The binder covers a mostly helical surface of an HPt domain-containing protein from Sphingobacteriaceae, where hydrophobic side chains lie among charged and polar ones. It is a 66-residue minibinder, changed here by swaps made on the running best. All structures and effects come from computation, not from experiment.

Target sequence: MISTSLDSLNKKKHFNTDRMFRYLGQDIETAKEILNMVLIELEVSLKTFEDYIFTNNLNGIKSTAHKLIGTSSSVGLIELSNIARKFESEPEFDPILINIYFSKIKKEVNFVVQLINNFLRYPSFS

Starting binder: MINLENLSKKELEKARFILKGLRIILGGDFSKGEPEEPSEKKRRKFRKFLKKAKKTDDPEEREKLL

Predicted structure:
Amino acid sequence: MISTSLDSLNKKKHFNTDRMFRYLGQDIETAKEILNMVLIELEVSLKTFEDYIFTNNLNGIKSTAHKLIGTSSSVGLIELSNIARKFESEPEFDPILINIYFSKIKKEVNFVVQLINNFLRYPSFS
Amino acid sequence: MINLENLSKKELEKARFILKGLRIILGGDFSKGEPEEPSEKKRRKFRKFLKKAKKTDDPEEREKLL
Repeated sequence: MISTSLDSLNKKKHFNTDRMFRYLGQDIETAKEILNMVLIELEVSLKTFEDYIFTNNLNGIKSTAHKLIGTSSSVGLIELSNIARKFESEPEFDPILINIYFSKIKKEVNFVVQLINNFLRYPSFS
Repeated sequence: MINLENLSKKELEKARFILKGLRIILGGDFSKGEPEEPSEKKRRKFRKFLKKAKKTDDPEEREKLL
């Protein structure tokens, strides 16, 4: 799945390390530190979304999505940032639509966590 | 996948602060679309910020870095 040229392009859509290396150079140790912090923020974001969705708190959902856009874009989690951006733009609380977006966020977070953990174990320069 | 129960509150707070600095110093307006590539001045500013933030354990002193 990840081993083809097409899979490489799809992987960059989900986790593009070029962004970090543009601002860190080849400082792999700092990249690892930032990515560990990102893993923490991704987990916190999921729990925060669940709490705000359960309490029908649209402003909390939007605020959490806003923070997720910034965090994900900073380290090249492009698809996650796009999903979060759409979630932030939701004009009203529609439980069906909100749960669809949250499901997409959960799925993408789980996927990029695997990619980040693989990078942390086998770092490579872009 | 990360077990938050094993992280101290101080470690979590420091990680969140450093990511906040990343977004402020190197980020653009992410709500408007694709972020712009940071200038060399911004890259140097972030590296200095990161170095100081890692050394500073007091959260009130850390906030002064931004």

## Trial 1: L4A

Binder L4, in the N-terminal loop, rests against target I40, E43 and K47. On this prediction, L4A would make binding much stronger, and it is carried forward. Alanine gives up that packing but forms a backbone hydrogen bond to target E43. The smaller side chain may let the loop settle more comfortably.

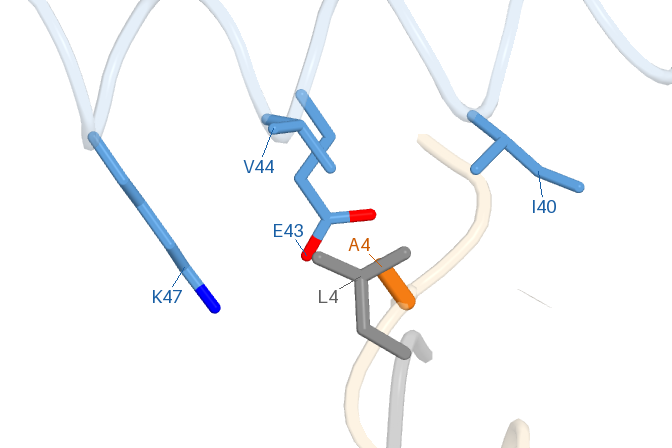
L4A beside target I40, E43, V44 and K47, with the old side chain gray, the new one orange and target residues blue. Throughout, dashed lines are the polar contacts of just the one model drawn; the description keeps to bonds found in a majority of the models.

## Trial 2: M1Q/I2V

At the binder's tip, M1 touches target V113 and I2 touches target L39. In the model, M1Q/I2V appears to impair binding severely, and it is dropped. Glutamine only grazes target N117, valine finds no lasting partner, and binder A4 loses its hydrogen bond. The tip seems to loosen, though neither swap can be blamed alone.

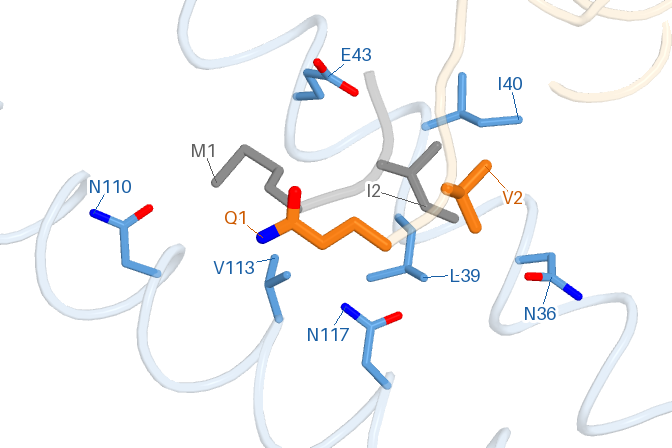
M1Q/I2V with target L39, E43, V113 and N117.

## Trial 3: R43V

Binder R43, in helix 2, hydrogen-bonds to the backbone of target R22 and Y23. In simulations of the complex, the R43V variant binds far less favorably than the running best. Valine leans on target Y23, but its side chain cannot donate hydrogen bonds, which probably explains the loss. Arginine stays.

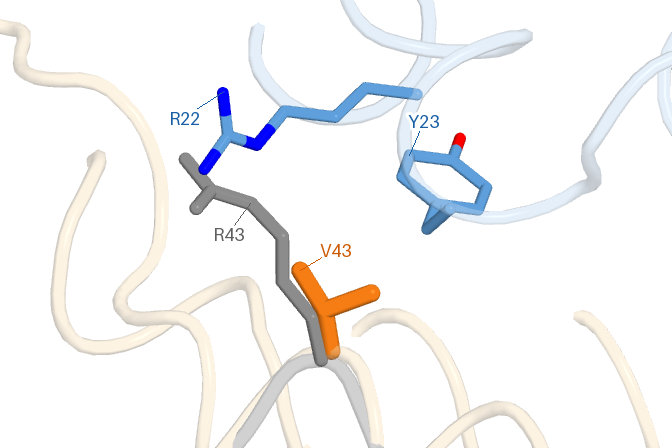
R43V near target R22 and Y23, with the old binder laid onto the new pose.

## Trial 4: N3K/R16L

Binder N3 makes a backbone hydrogen bond to target E43. Binder R16, in helix 1, forms a salt bridge with target E41 and touches V44, close to the target's positive K67. The predicted binding verdict for N3K/R16L is an improvement, and both swaps are kept. Lysine has no stable contact, while leucine packs against target E41, which now pairs with binder R23. Removing a charge repulsion while retaining a salt bridge may be the benefit.

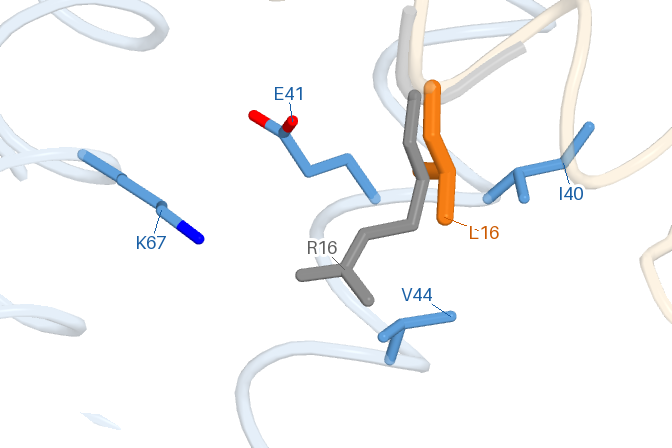
R16L among target I40, E41, V44 and K67.

## Trial 5: E34Q

Binder E34, in the loop between helices 1 and 2, has no consistent target contact at this stage. E34Q is expected to leave affinity intact and is not adopted. Glutamine finds no partner either, so the lost charge seems to matter little here.

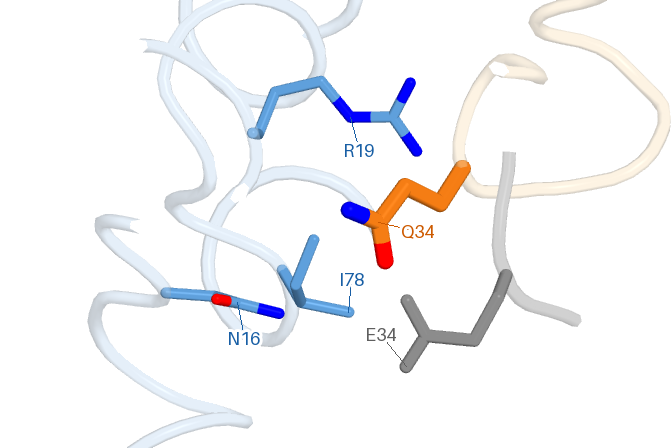
E34Q near target N16, R19 and I78, with the old binder overlaid on the new pose.

## Trial 6: I2R/L16R

Binder I2 now lies on target N36 and I40, and binder L16 on target E41. The I2R/L16R variant is predicted to show much weaker binding than the running best, and is discarded. Binder R2 loses its hold. The restored R16 takes target E41 back from binder R23 and again approaches target K67. Lost packing and renewed repulsion could both contribute.

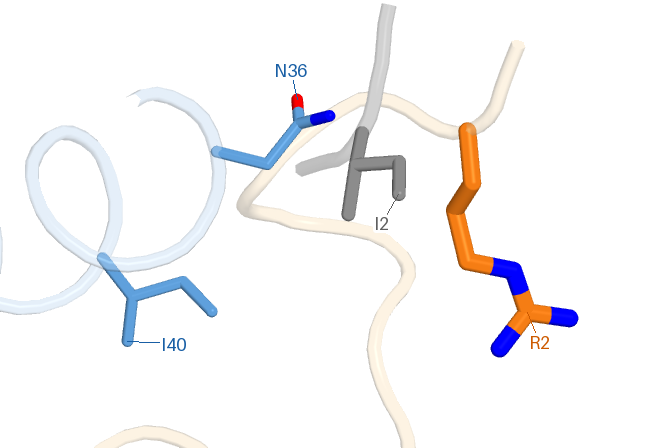
I2R beside target N36 and I40.

## Trial 7: A15G

Binder A15, in helix 1, sits against target M37. On this prediction, A15G would make binding much weaker, so alanine stays. Glycine hardly reaches M37, and binder L7 and I18 lose their contacts with target I40 and M37, respectively. Removing the methyl group probably leaves a gap, and glycine may also destabilize the helix.

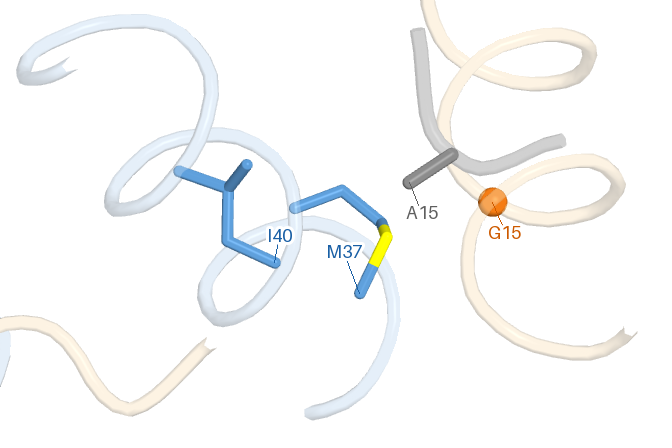
A15G facing target M37 and I40.

## Trial 8: P35W/P38M

In the binder's connecting loop, P35 touches target R19 and P38 touches target Y23. P35W/P38M appears to impair modelled binding and is set aside. Tryptophan still meets R19, but methionine disengages and binder E37 leaves target R22. The rigid prolines may help hold the loop in shape.

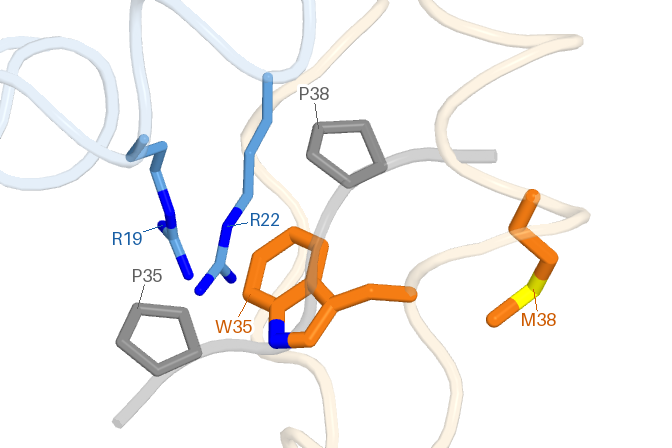
P35W/P38M near target R19 and R22, with the old binder overlaid on the new pose.

## Trial 9: I2V

Binder I2 contacts target N36 and I40. In simulations, the I2V variant binds about as favorably as the running best, which stands. Valine keeps both contacts, so isoleucine's extra carbon looks dispensable. The loss in trial 2 may therefore have depended on M1Q or on the earlier background.

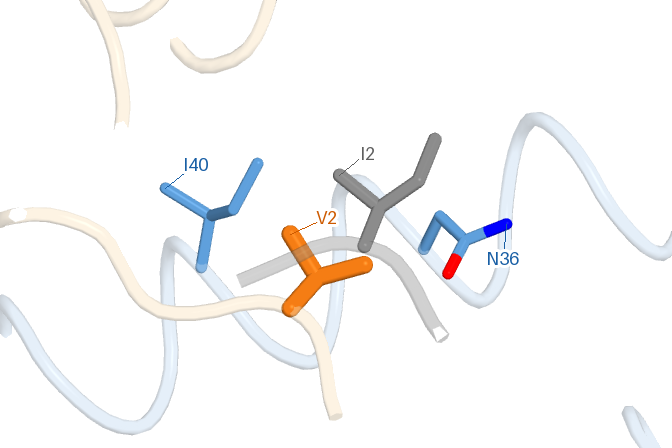
I2V beside target N36 and I40.

## Trial 10: L22F/R23M

In helix 1, binder L22 packs against target Y23 and S74. Binder R23 pairs with target E41, hydrogen-bonds to target T71 and touches the target's K67 and G70. The computed verdict on L22F/R23M is worsened binding, and the pair is dropped. Phenylalanine meets target L24, I34 and S74, while methionine lies on target G70 and T71. Losing arginine's polar bonds is a plausible cause, though the bulky ring may share the blame.

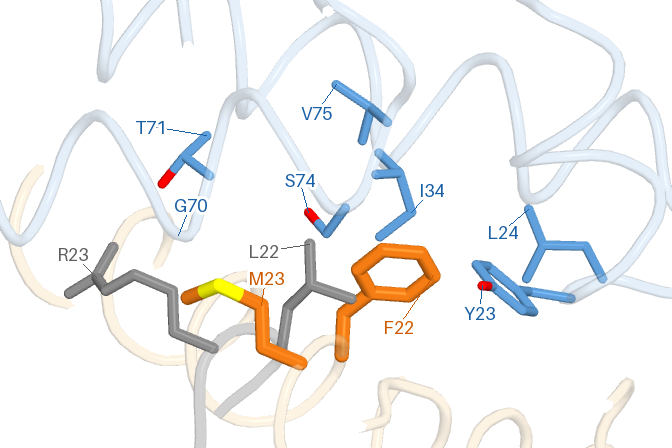
L22F/R23M among target Y23, L24, I34, G70, T71 and S74.

## Trial 11: A15V/L22M

Binder A15 touches target M37, and binder L22 touches target Y23 and S74. A15V/L22M is expected to raise affinity, and both swaps are carried forward. Valine reaches target I40 as well as M37, and methionine trades target Y23 for L24. Binder E34 also gains a salt bridge to target R19. A slightly larger side chain and a more flexible one may fit the hydrophobic surface better, but their shares cannot be separated.

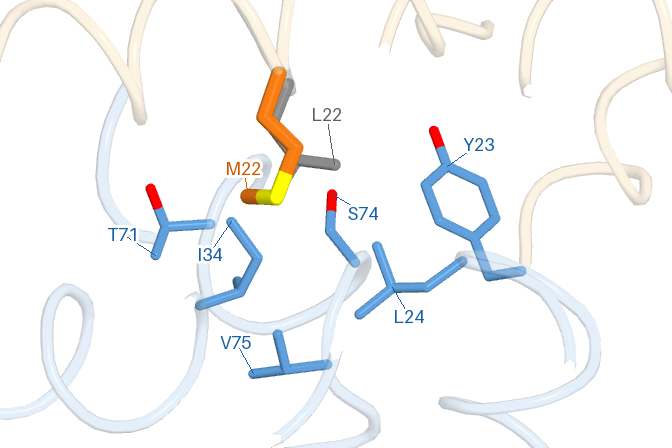
L22M among target Y23, L24, I34 and S74.

## Trial 12: E5L/R47Q

Binder E5, in the N-terminal loop, grazes target E43, while binder R47 in helix 2 has no lasting contact. The E5L/R47Q variant is predicted to bind on par with the running best and is not kept. Leucine brushes target E43 and K47, and glutamine hydrogen-bonds to target T30. That bond may merely replace one to water.

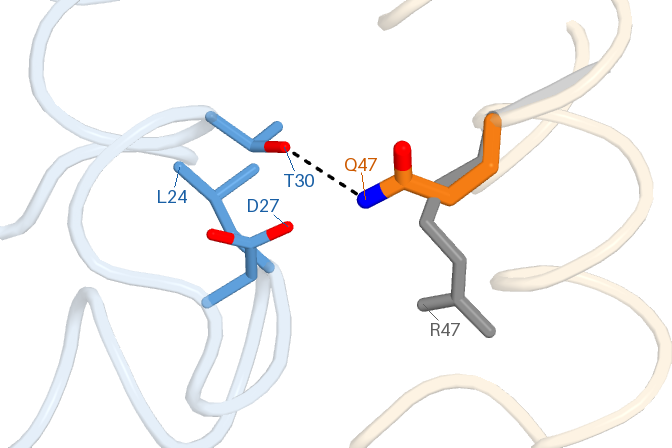
R47Q near target L24, D27 and T30.

## Trial 13: I2Y/F30N/P35H

Binder I2 now only skims target I40 and E43. In the connecting loop, binder F30 covers target Y23, G70 and S73 and makes a backbone hydrogen bond to target R85, while binder P35 touches target Y23. On this prediction, I2Y/F30N/P35H would make binding little different, so the running best stands. Tyrosine grazes target I40, and the other two disengage. The contacts do not explain why this costs so little.

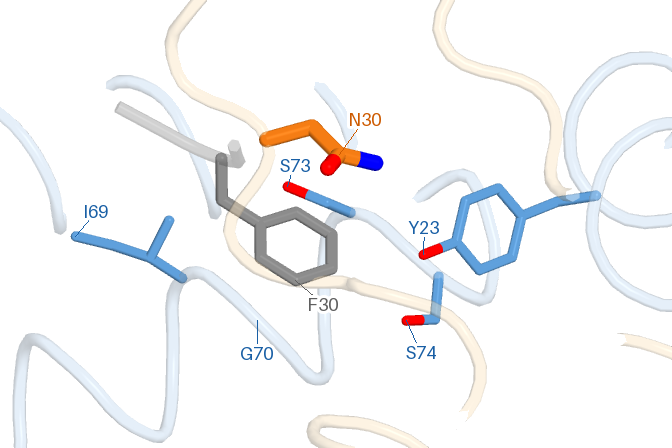
F30N near target Y23, G70, S73 and S74.

## Trial 14: L7K/L26F/K54Y

Binder L7, just before helix 1, rests on target I40, and binder L26, within that helix, on target Y23. Binder K54 in helix 2 forms a salt bridge with target E33. In the model, L7K/L26F/K54Y appears to impair binding greatly, and it is discarded. Lysine leaves I40, phenylalanine stays on Y23, and tyrosine packs against target E33 and M37. The lost hydrophobic contact and salt bridge are both likely costs.

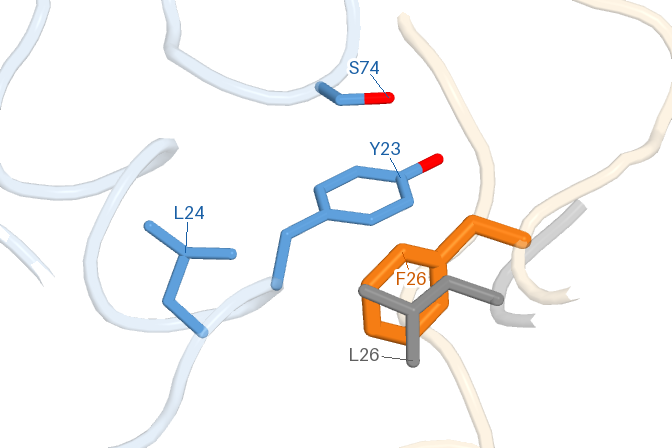
L26F beside target Y23, L24 and S74.

## Trial 15: F30R/G33Y/F46Y

Binder F30 covers target Y23, G70 and S73 and, like its loop neighbour G33, makes a backbone hydrogen bond to target R85. Binder F46, in helix 2, touches target I34. In simulations, the F30R/G33Y/F46Y variant binds about as favorably as the running best, and it is not adopted. Arginine finds no stable partner, binder Y33 grazes target R85, and binder Y46 brushes target Q26 and I34. As in trial 13, the contacts of F30 seem dispensable.

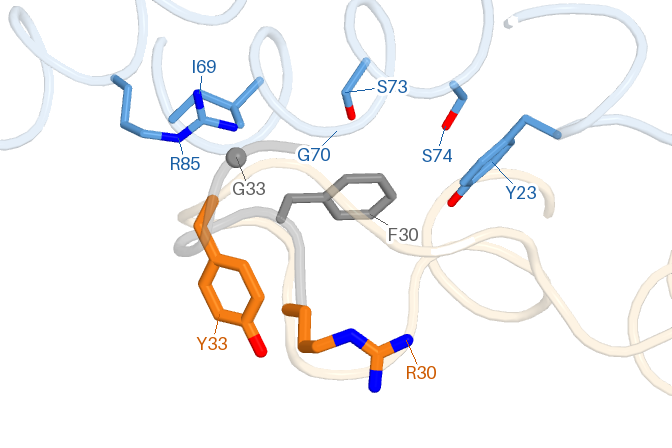
F30R/G33Y with target Y23, G70, S73 and R85.

## Trial 16: V15Q/R23Y

Binder V15 packs against target M37 and I40, while binder R23 bonds with target E41 and T71 and touches the target's K67 and G70. The predicted verdict for V15Q/R23Y is poorer binding, so neither swap is kept. Glutamine retains only M37, and tyrosine hydrogen-bonds to T71 but cannot form the salt bridge. A polar group on the hydrophobic patch, the missing charge, or both may be responsible.

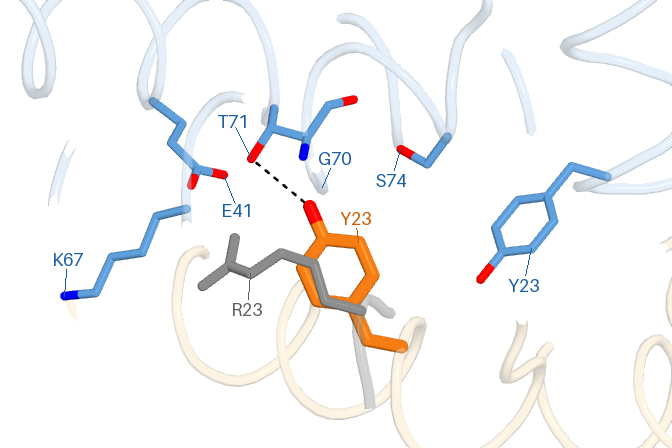
R23Y among target E41, K67, G70 and T71.

## Trial 17: I2R/L50Y

Binder I2 skims target I40 and E43, and binder L50, in helix 2, touches target I34. I2R/L50Y is expected to leave affinity about unchanged and is not carried forward. Arginine grazes E43, while tyrosine spans target T30, I34 and M37 and hydrogen-bonds to target E33. The added contacts bring no evident net gain, for reasons that are unclear.

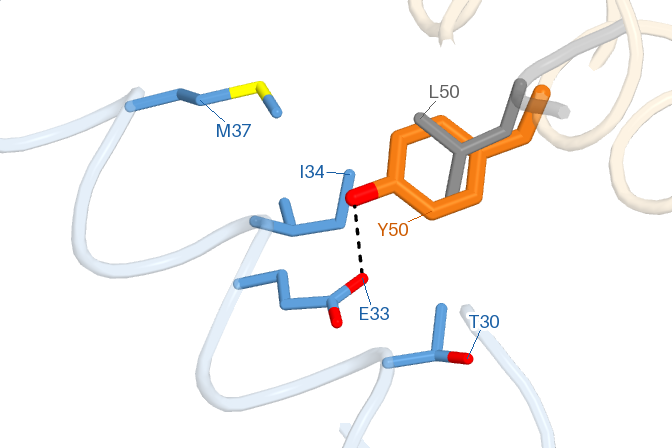
L50Y among target T30, E33, I34 and M37.

## Trial 18: M1Q/N6K/L12I

Binder M1 grazes target N117, binder N6 has no regular contact, and binder L12 in helix 1 lightly touches target I40 and V44. The M1Q/N6K/L12I variant is predicted to show stronger binding than the running best, and replaces it. All three positions contact the target much as before. Elsewhere, binder M22 shifts from target S74 to I34, binder F30 and R43 gain packing, and binder R23 loses its salt bridge. These mixed changes do not clearly explain the gain.

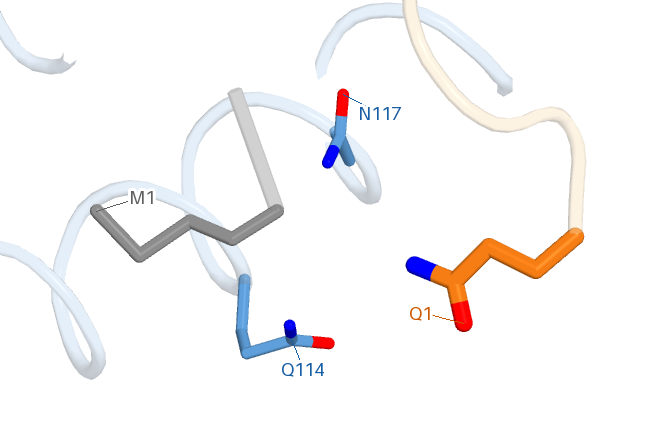
M1Q near target Q114 and N117, with the old binder overlaid on the new pose.

## The overall best

The design from trial 18 carries M1Q/N3K/L4A/N6K/L12I/A15V/R16L/L22M. It is predicted to bind far better than the start, with a confidently modelled interface.

Final binder: QIKAEKLSKKEIEKVLFILKGMRIILGGDFSKGEPEEPSEKKRRKFRKFLKKAKKTDDPEEREKLL

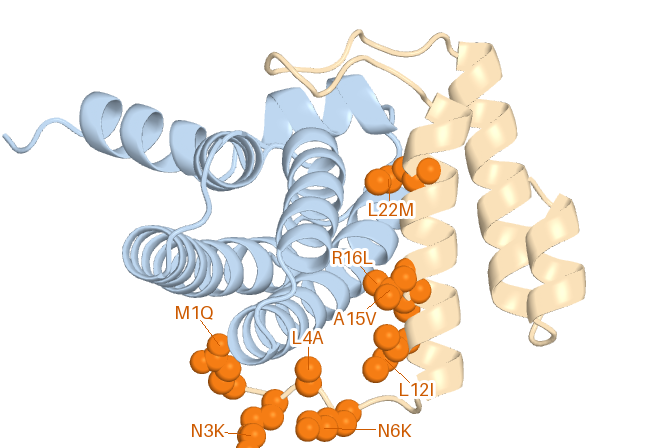
The final complex, with the target pale blue, the binder pale orange and side chains that differ from the start as orange spheres.

## What this target wants

The predictions favor hydrophobic cover for target M37, V38 and I40, supplied by binder L7, V15, I18 and L19. Position 15 suits a compact nonpolar side chain. Binder M22, F46 and L50 gather around target I34, and binder L26 meets target Y23. Alanine is favored over leucine at position 4, and leucine over arginine at 16, though the latter comparison rests on paired swaps.

Among polar contacts, the clearest preference is for arginine at binder position 43, reaching the backbone of target R22 and Y23. Combined swaps also suggest keeping binder R23 by target T71 and binder K54 by target E33. Binder position 30 appears tolerant, as does position 2 in the later designs.

The predictions argue against glycine at binder position 15 and valine at 43. Less certainly, they discourage polar side chains at 7 and 15, a positive charge at 16 beside target K67, and replacing the loop prolines at 35 and 38 together.